Nanobody replacements against a Marinobacter antitoxin domain protein

The target is the antitoxin Xre/MbcA/ParS-like toxin-binding domain-containing protein from Marinobacter.

Target sequence: MSGQTRSLEEEQAAARKAVIEAFDGDAELAESWLNQPIKAIGNEKPIDLMNSLERIRILRGLIKKLEQRL

Starting nanobody, numbered sequentially along the chain: QVQLQESGGGLVQAGGSLRLSCAASERTDSIYVMGWFRQAPGREREFLAQILLTFDSTYYAESVKDRTTISRDNAKNTVYLEMNNLNADDTGIYFCAADARPRGRLARAADYWGQGTQVTVSS

The two are predicted to dock like this:
Amino acid sequence: MSGQTRSLEEEQAAARKAVIEAFDGDAELAESWLNQPIKAIGNEKPIDLMNSLERIRILRGLIKKLEQRL
Amino acid sequence: QVQLQESGGGLVQAGGSLRLSCAASERTDSIYVMGWFRQAPGREREFLAQILLTFDSTYYAESVKDRTTISRDNAKNTVYLEMNNLNADDTGIYFCAADARPRGRLARAADYWGQGTQVTVSS
């Protein structure tokens, strides 16, 4: 599955970059956020959403909320 | 403008705990992150902990993370800091801070600051 595998890896990399950008380039803060359970997604860690393209879309939605005011 | 009011400071015995509150004005819908700093005499303000108002995601300074908890009560626009196992090095003025910008980490140039509350640890 080279095409799907490359696409998943590309989406994972893009999501990590997006989290870092949401935190103004702070990679340490981004990693901390990725590893904290969030109640809104059933207490899953955001990093655990990177296991499929469909779940990465959910993660991208969370990242958008990080970039918005409440 | 957001106004921040700290409470809960005072004299605490070594080995004890502090529990601080920071109440924000009714306009918390413009706040992205809230958190706590402290300042010992003659030193710069030191970051302790923060909570993002989105998802209640937390972040702690490494030096205090093993004994510190930040939490929030959204209904009361209030953020709390609990720190356990206090020692003399924890003496200082504790400041609540908040930032309206979606930048993630609080900085010493944060948009809003409380007046500070003194915590003094005695043996």

All structures and binding effects here are computational predictions, with no experimental measurements behind them.

The first candidate carries D29→G, L53→F and G104→D. Binder D29 grazes target R69 and L70, L53 rests on L70, and G104 grazes target F23 and L29. Introducing these replacements decreases predicted affinity. D104 meets target F23 and pairs with R69, but G29 and F53 make no lasting contact, and binder Y32 loses its hydrogen bond to the target's L66 backbone. The losses may outweigh the new salt bridge. The starting sequence remains the working design.

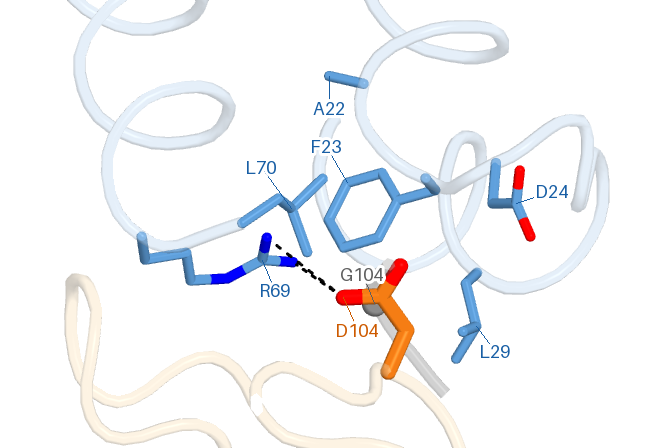
G104→D near target F23, L29 and R69, with the old side chain gray, the new one orange and target residues blue. The close-ups each come from a single predicted structure, whose polar contacts are dashed; some don't hold up in repeat predictions, and the text doesn't count them.

Next come L53→R and F55→K in CDR2. Binder L53 lies against target L70, while F55 sits among W33, I38, A40, L62, K65 and L66. The variant's modelled grip is far looser, and no reliable pose emerges. A largely nonpolar pocket probably accommodates lysine's charge poorly, though R53 may share the blame.

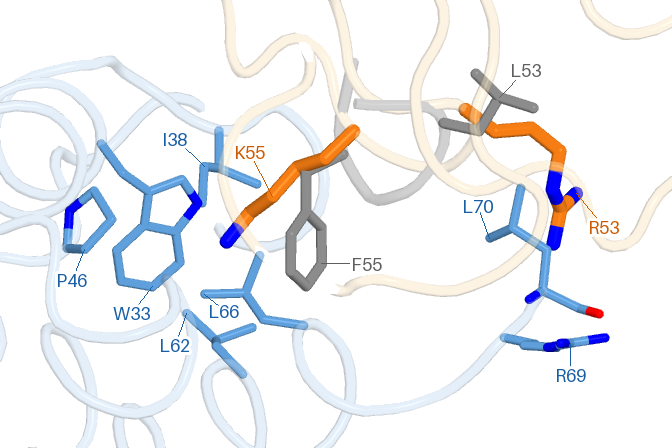
F55→K and L53→R laid onto the earlier pose, near target W33, I38, L66 and L70.

Entry for Y32→L, S57→M and T58→H. Binder Y32 in CDR1 leans on target L66 and bonds to its backbone, S57 hydrogen-bonds to W33, and T58 bonds to Q36 through both backbone and side chain. Predicted verdict: impaired binder. The pose shifts. M57 covers target L29, S32 and W33, but L32 only brushes Q68, and H58 keeps just the backbone bond. The added nonpolar contact apparently does not repay the lost hydrogen bonds.

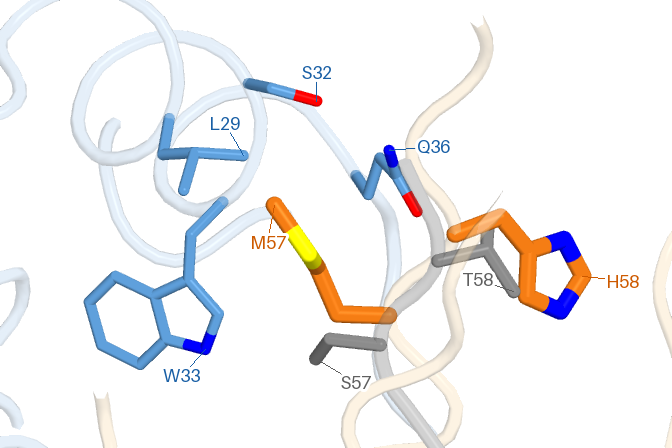
S57→M and T58→H beside target L29, S32, W33 and Q36.

Y32→N and S57→T replace the binder's hydrogen-bond partners for target L66 and W33. Predicted binding persists about unchanged, and the working design stays. N32 merely grazes target R69, T57 rests against W33, and binder T58 gains a backbone bond to target S32. Either the old bonds are dispensable or the new contacts offset them.

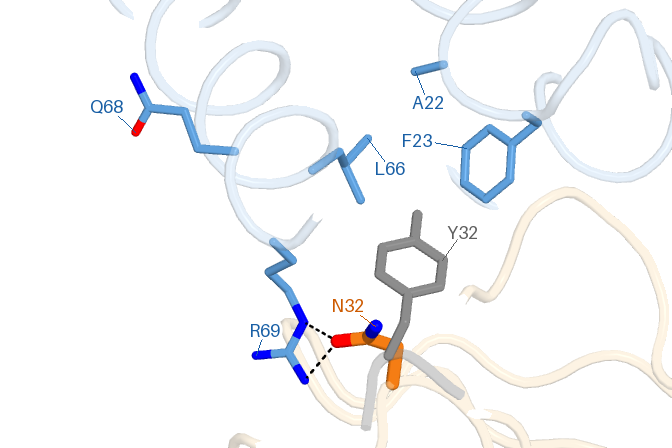
Y32→N near target L66, Q68 and R69.

L52→S, L53→A and T58→Q alter binder contacts with target F23, L70 and Q36, respectively. Introducing them sharply decreases predicted affinity, leaving no dependable pose. Shortening both leucines plausibly strips nonpolar surface from CDR2, but the effect of Q58 cannot be separated.

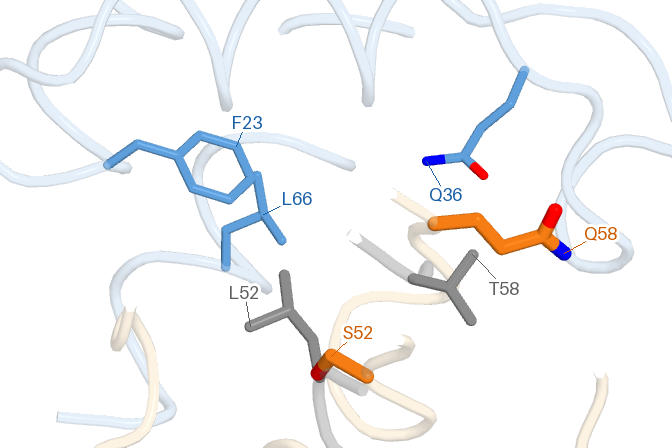
T58→Q and L52→S with target F23, Q36 and L66.

F55→D, P102→S and R103→G change the pocket-filling ring and two CDR3 residues: P102 touches target E67, and R103 forms a salt bridge with D24. The computed grip is much looser, and the binder cannot be placed with confidence. Burying a carboxylate in the pocket is a likely cost.

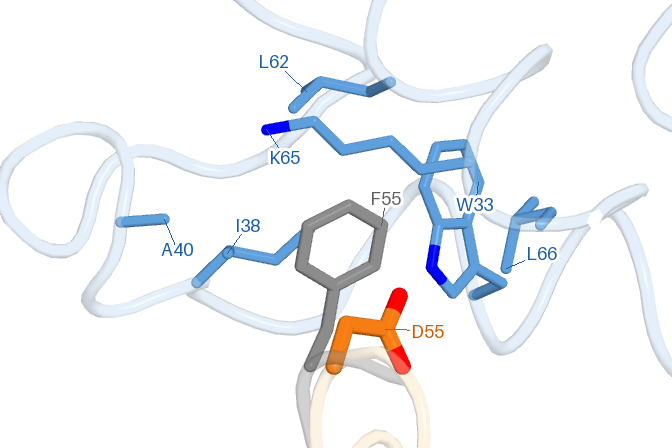
F55→D laid onto the earlier pose, among target W33, I38, L62 and L66.

Entry for I31→W and G104→I. Binder I31 skims target L70, and G104 skims F23 and L29. Predicted verdict: impaired binder. W31 finds no stable partner. I104 contacts target F23, D24 and L29, yet the binder's Y32 bond and its contact with target E67 disappear. The extra bulk may displace neighbouring loop residues.

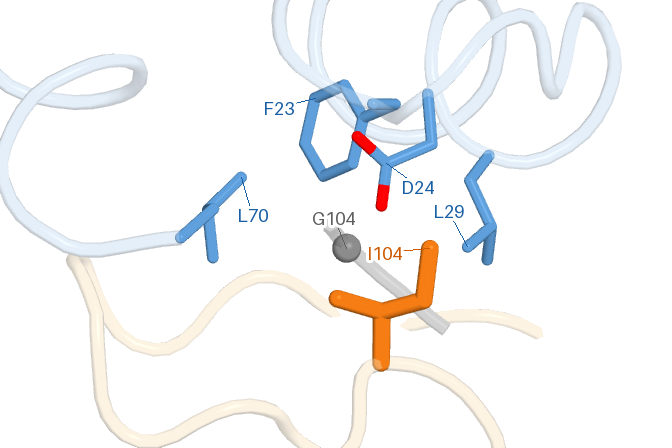
G104→I beside target F23, D24 and L29.

F55→L and R103→P replace the ring in the target's pocket and the partner of target D24. Binding is expected to deteriorate. L55 reaches only target K65 and L66, while P103 trades the salt bridge for contact with F23, L66 and E67. Leucine seems to leave the W33 and I38 side of the pocket unfilled.

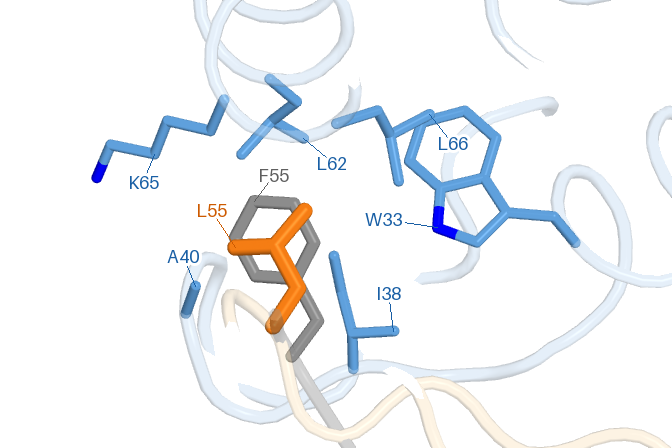
F55→L among target W33, I38, K65 and L66.

Y32→F, F55→W and R103→V change the binder's links to the target's L66 backbone, pocket and D24. Introducing them greatly decreases predicted affinity. F32, lacking a hydroxyl, holds no contact, and V103 touches only target F23. W55 misses target W33 and A40, suggesting that the larger ring fits poorly, although all three positions lose contacts.

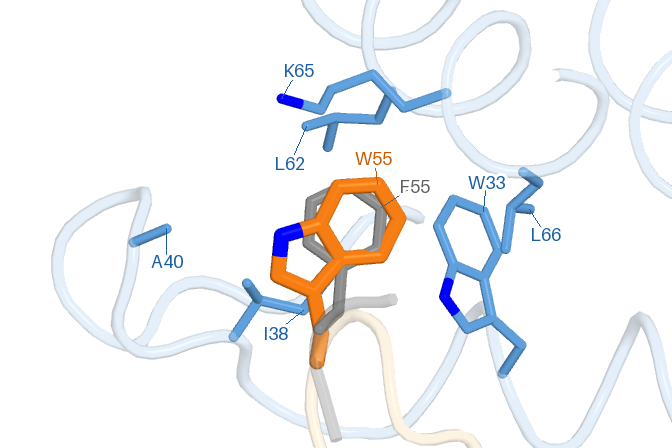
F55→W among target W33, I38, A40 and L66.

Y32→E, F55→E and G104→S affect binder residues at target L66, in the pocket, and loosely beside F23 and L29. The modelled grip is far looser, with no trustworthy pose. Glutamate at 55 probably suffers the same mismatch as aspartate.

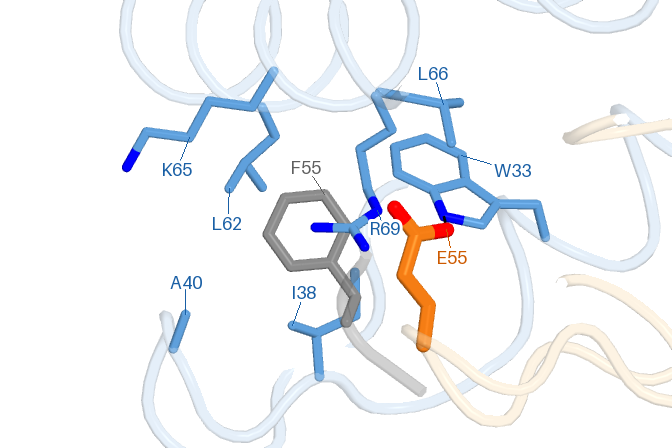
F55→E with target W33, I38, L62 and L66.

Entry for S57→D and G104→P. Binder S57 bonds to target W33, and G104 lightly touches F23 and L29. Predicted verdict: severely impaired binder, without a settled pose. Aspartate brings charge to a nonpolar edge and proline restricts the CDR3 backbone; either could be responsible.

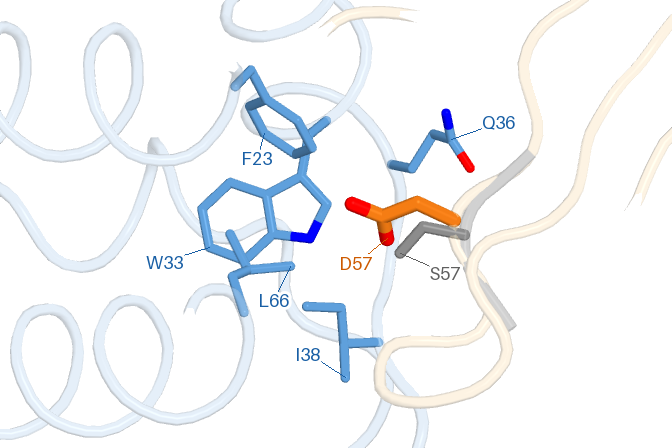
S57→D laid onto the earlier pose, near target W33, Q36 and I38.

T54→L and T58→E replace binder threonines that touch target K65 and bond to Q36. Predicted binding deteriorates. L54 adds contact with target L66, but E58 keeps only the backbone bond to Q36, and binder Y32 loses its hydrogen bond. Again, more nonpolar contact appears not to cover the polar losses.

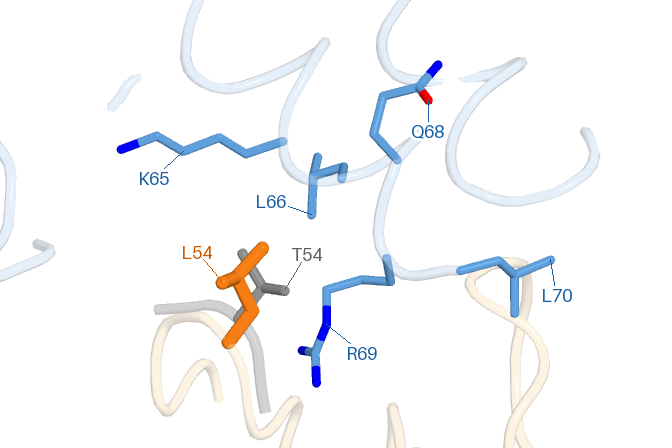
T54→L beside target K65 and L66.

Y32→F and F55→I remove the hydroxyl near the target's L66 backbone and the ring in its pocket. Introducing them markedly decreases predicted affinity, and no convincing pose remains. Branched isoleucine may be a poor substitute for a flat ring, though F32 could also contribute.

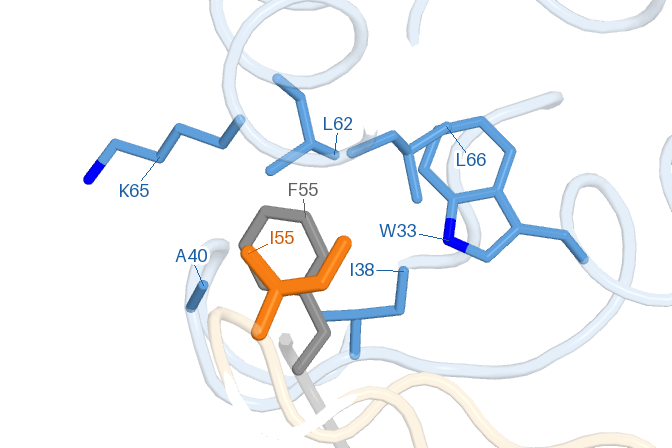
F55→I among target W33, I38, L62 and L66.

Y32→R, P102→S and R103→S change binder residues that contact target L66, E67 and D24, respectively. The predicted grip is tighter, and this candidate becomes the working design. S102 hydrogen-bonds to target D24, S103 lies against F23 and bonds to the L66 backbone, and R32 brushes L66 through R69. Binder L52 also reaches target L66. Small polar side chains may let CDR3 sit closer, but no replacement can be credited alone.

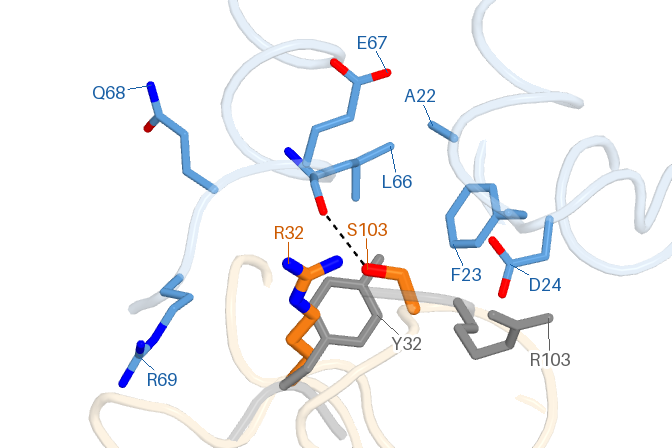
Y32→R and R103→S near target F23, D24, L66 and E67.

Entry for S30→G, L53→N and F55→R. Binder S30 grazes target R69 and L70, L53 rests on L70, and F55 fills the pocket. Predicted verdict: severely impaired binder, with no credible pose. As with lysine, a positive charge probably suits this pocket badly.

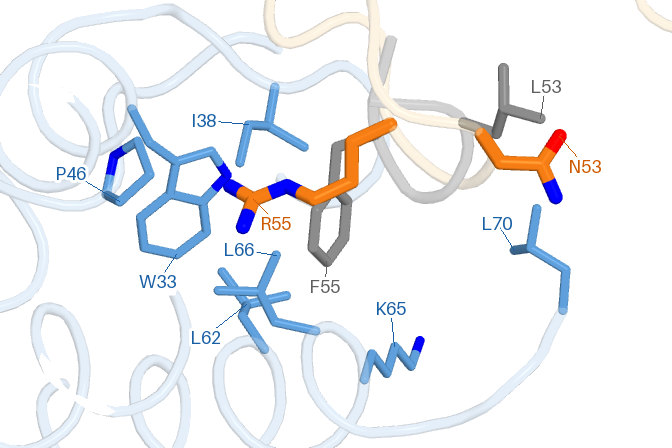
F55→R and L53→N laid onto the earlier pose, near target W33, I38, L66 and L70.

D99→S and A100→V alter CDR3 residues with no persistent target contact. Binding is predicted to improve, and both replacements join the working design. Neither new residue holds a contact, but binder R108 gains a salt bridge to target D24, while S57 loses its bond to W33. The effect is presumably indirect, perhaps through loop shape or removal of a negative charge from a loop facing acidic residues.

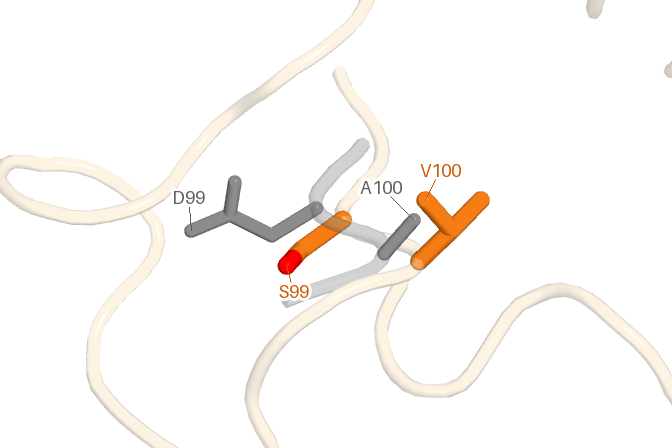
A100→V and D99→S, with no target residue near enough to draw.

R32→N and F55→Y come next. Binder R32 now bonds to the backbone of target L66 and E67, and F55 occupies the pocket. Introducing the pair leaves predicted affinity about unchanged, so neither is kept. Y55 retains most pocket contacts and bonds to the target's L62 backbone, while N32 holds no contact and the bonds from binder S103 and R108 lapse. Tyrosine plausibly fits because it preserves the six-membered ring and finds a partner for its hydroxyl.

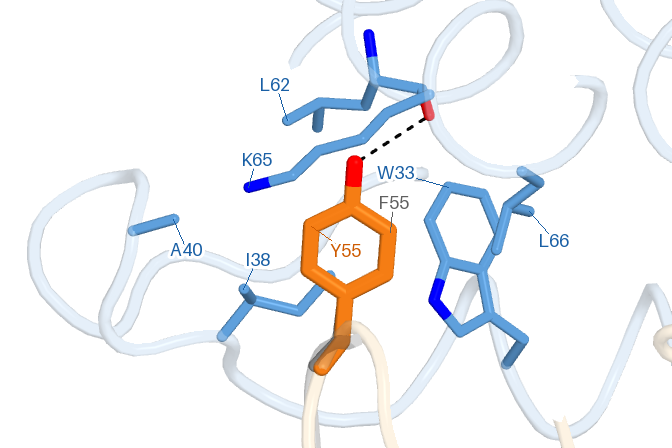
F55→Y among target W33, I38, A40 and L62.

In L52→I, S103→M and R105→H, the first two binder residues contact target F23 and L66, while R105 forms salt bridges with D26 and E28. The modelled grip is no tighter or looser, and the working design stays. I52 keeps only target F23, M103 covers F23 and L66, and H105 just skims D26 and L29. Binder R108 switches from target D24 to D26, which may partly compensate.

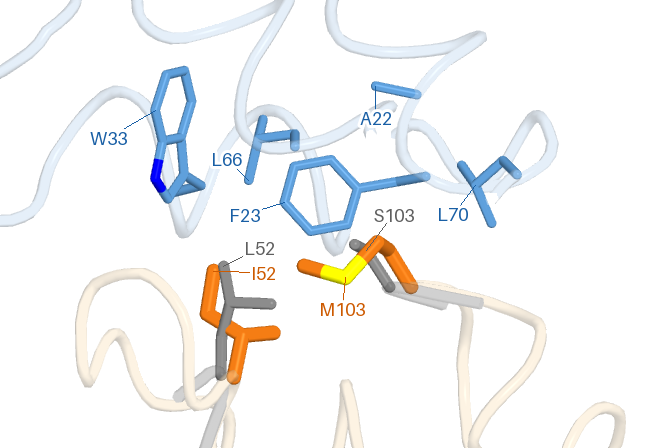
S103→M and L52→I near target F23 and L66.

Entry for F55→M and Y59→H. Binder F55 fills the pocket, and Y59 bonds to target E28 while lying over L29 and S32. Predicted verdict: severely impaired binder. M55 keeps every pocket contact except A40, H59 touches only target L29, and binder R108 loses its salt bridge. Flexible methionine and shorter histidine may both fit less snugly.

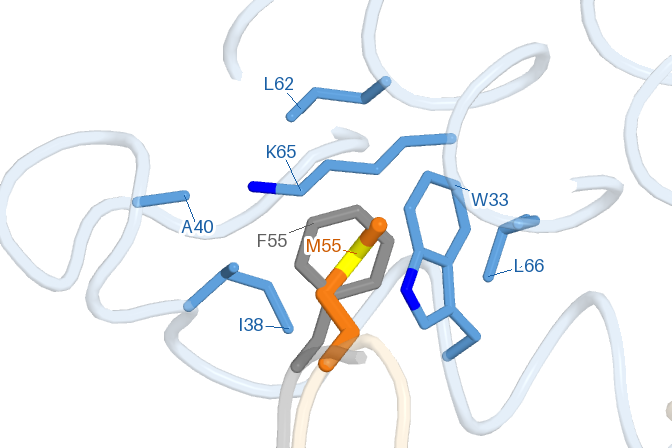
F55→M among target W33, I38, A40 and L66.

The best design overall carries Y32→R, D99→S, A100→V, P102→S and R103→S. It has a confidently modelled interface and is predicted to bind far better than the starting nanobody.

Final sequence: QVQLQESGGGLVQAGGSLRLSCAASERTDSIRVMGWFRQAPGREREFLAQILLTFDSTYYAESVKDRTTISRDNAKNTVYLEMNNLNADDTGIYFCAASVRSSGRLARAADYWGQGTQVTVSS

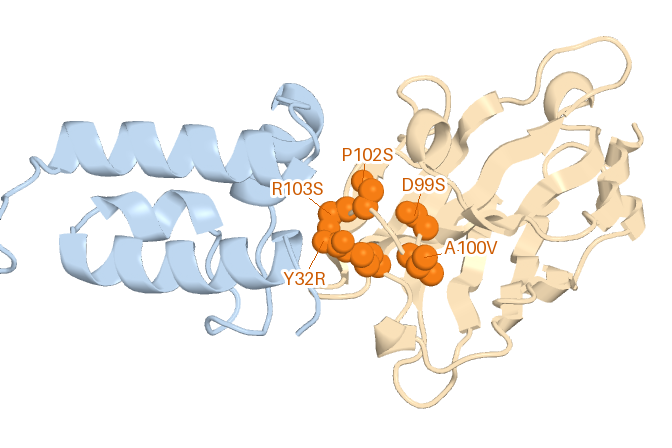
The final complex, with the target pale blue, the binder pale orange and side chains that differ from the start as orange spheres.

The predictions favor phenylalanine, or possibly tyrosine, at binder position 55, filling the pocket formed by target W33, I38, A40, L62, K65 and L66. Every candidate with a charged, aliphatic or larger residue there fares worse, though always alongside other replacements. Around it, the predictions favor a nonpolar residue at 52 against target F23, retention of L53, T58 bonding to Q36, and Y59 reaching E28.

In CDR3, they favor serines at 102 and 103 for bonds to target D24 and the L66 backbone, with S99 and V100 behind them. Arginines at 105 and 108 complement the target's acidic D24, D26 and E28, though losing R105 can be tolerated. Arginine at binder position 32 can bond to the target's L66 and E67 backbone, but this contact does not appear essential. The predictions argue against replacing binder G104, bringing charge into the pocket, or adding bulk at the expense of existing hydrogen bonds.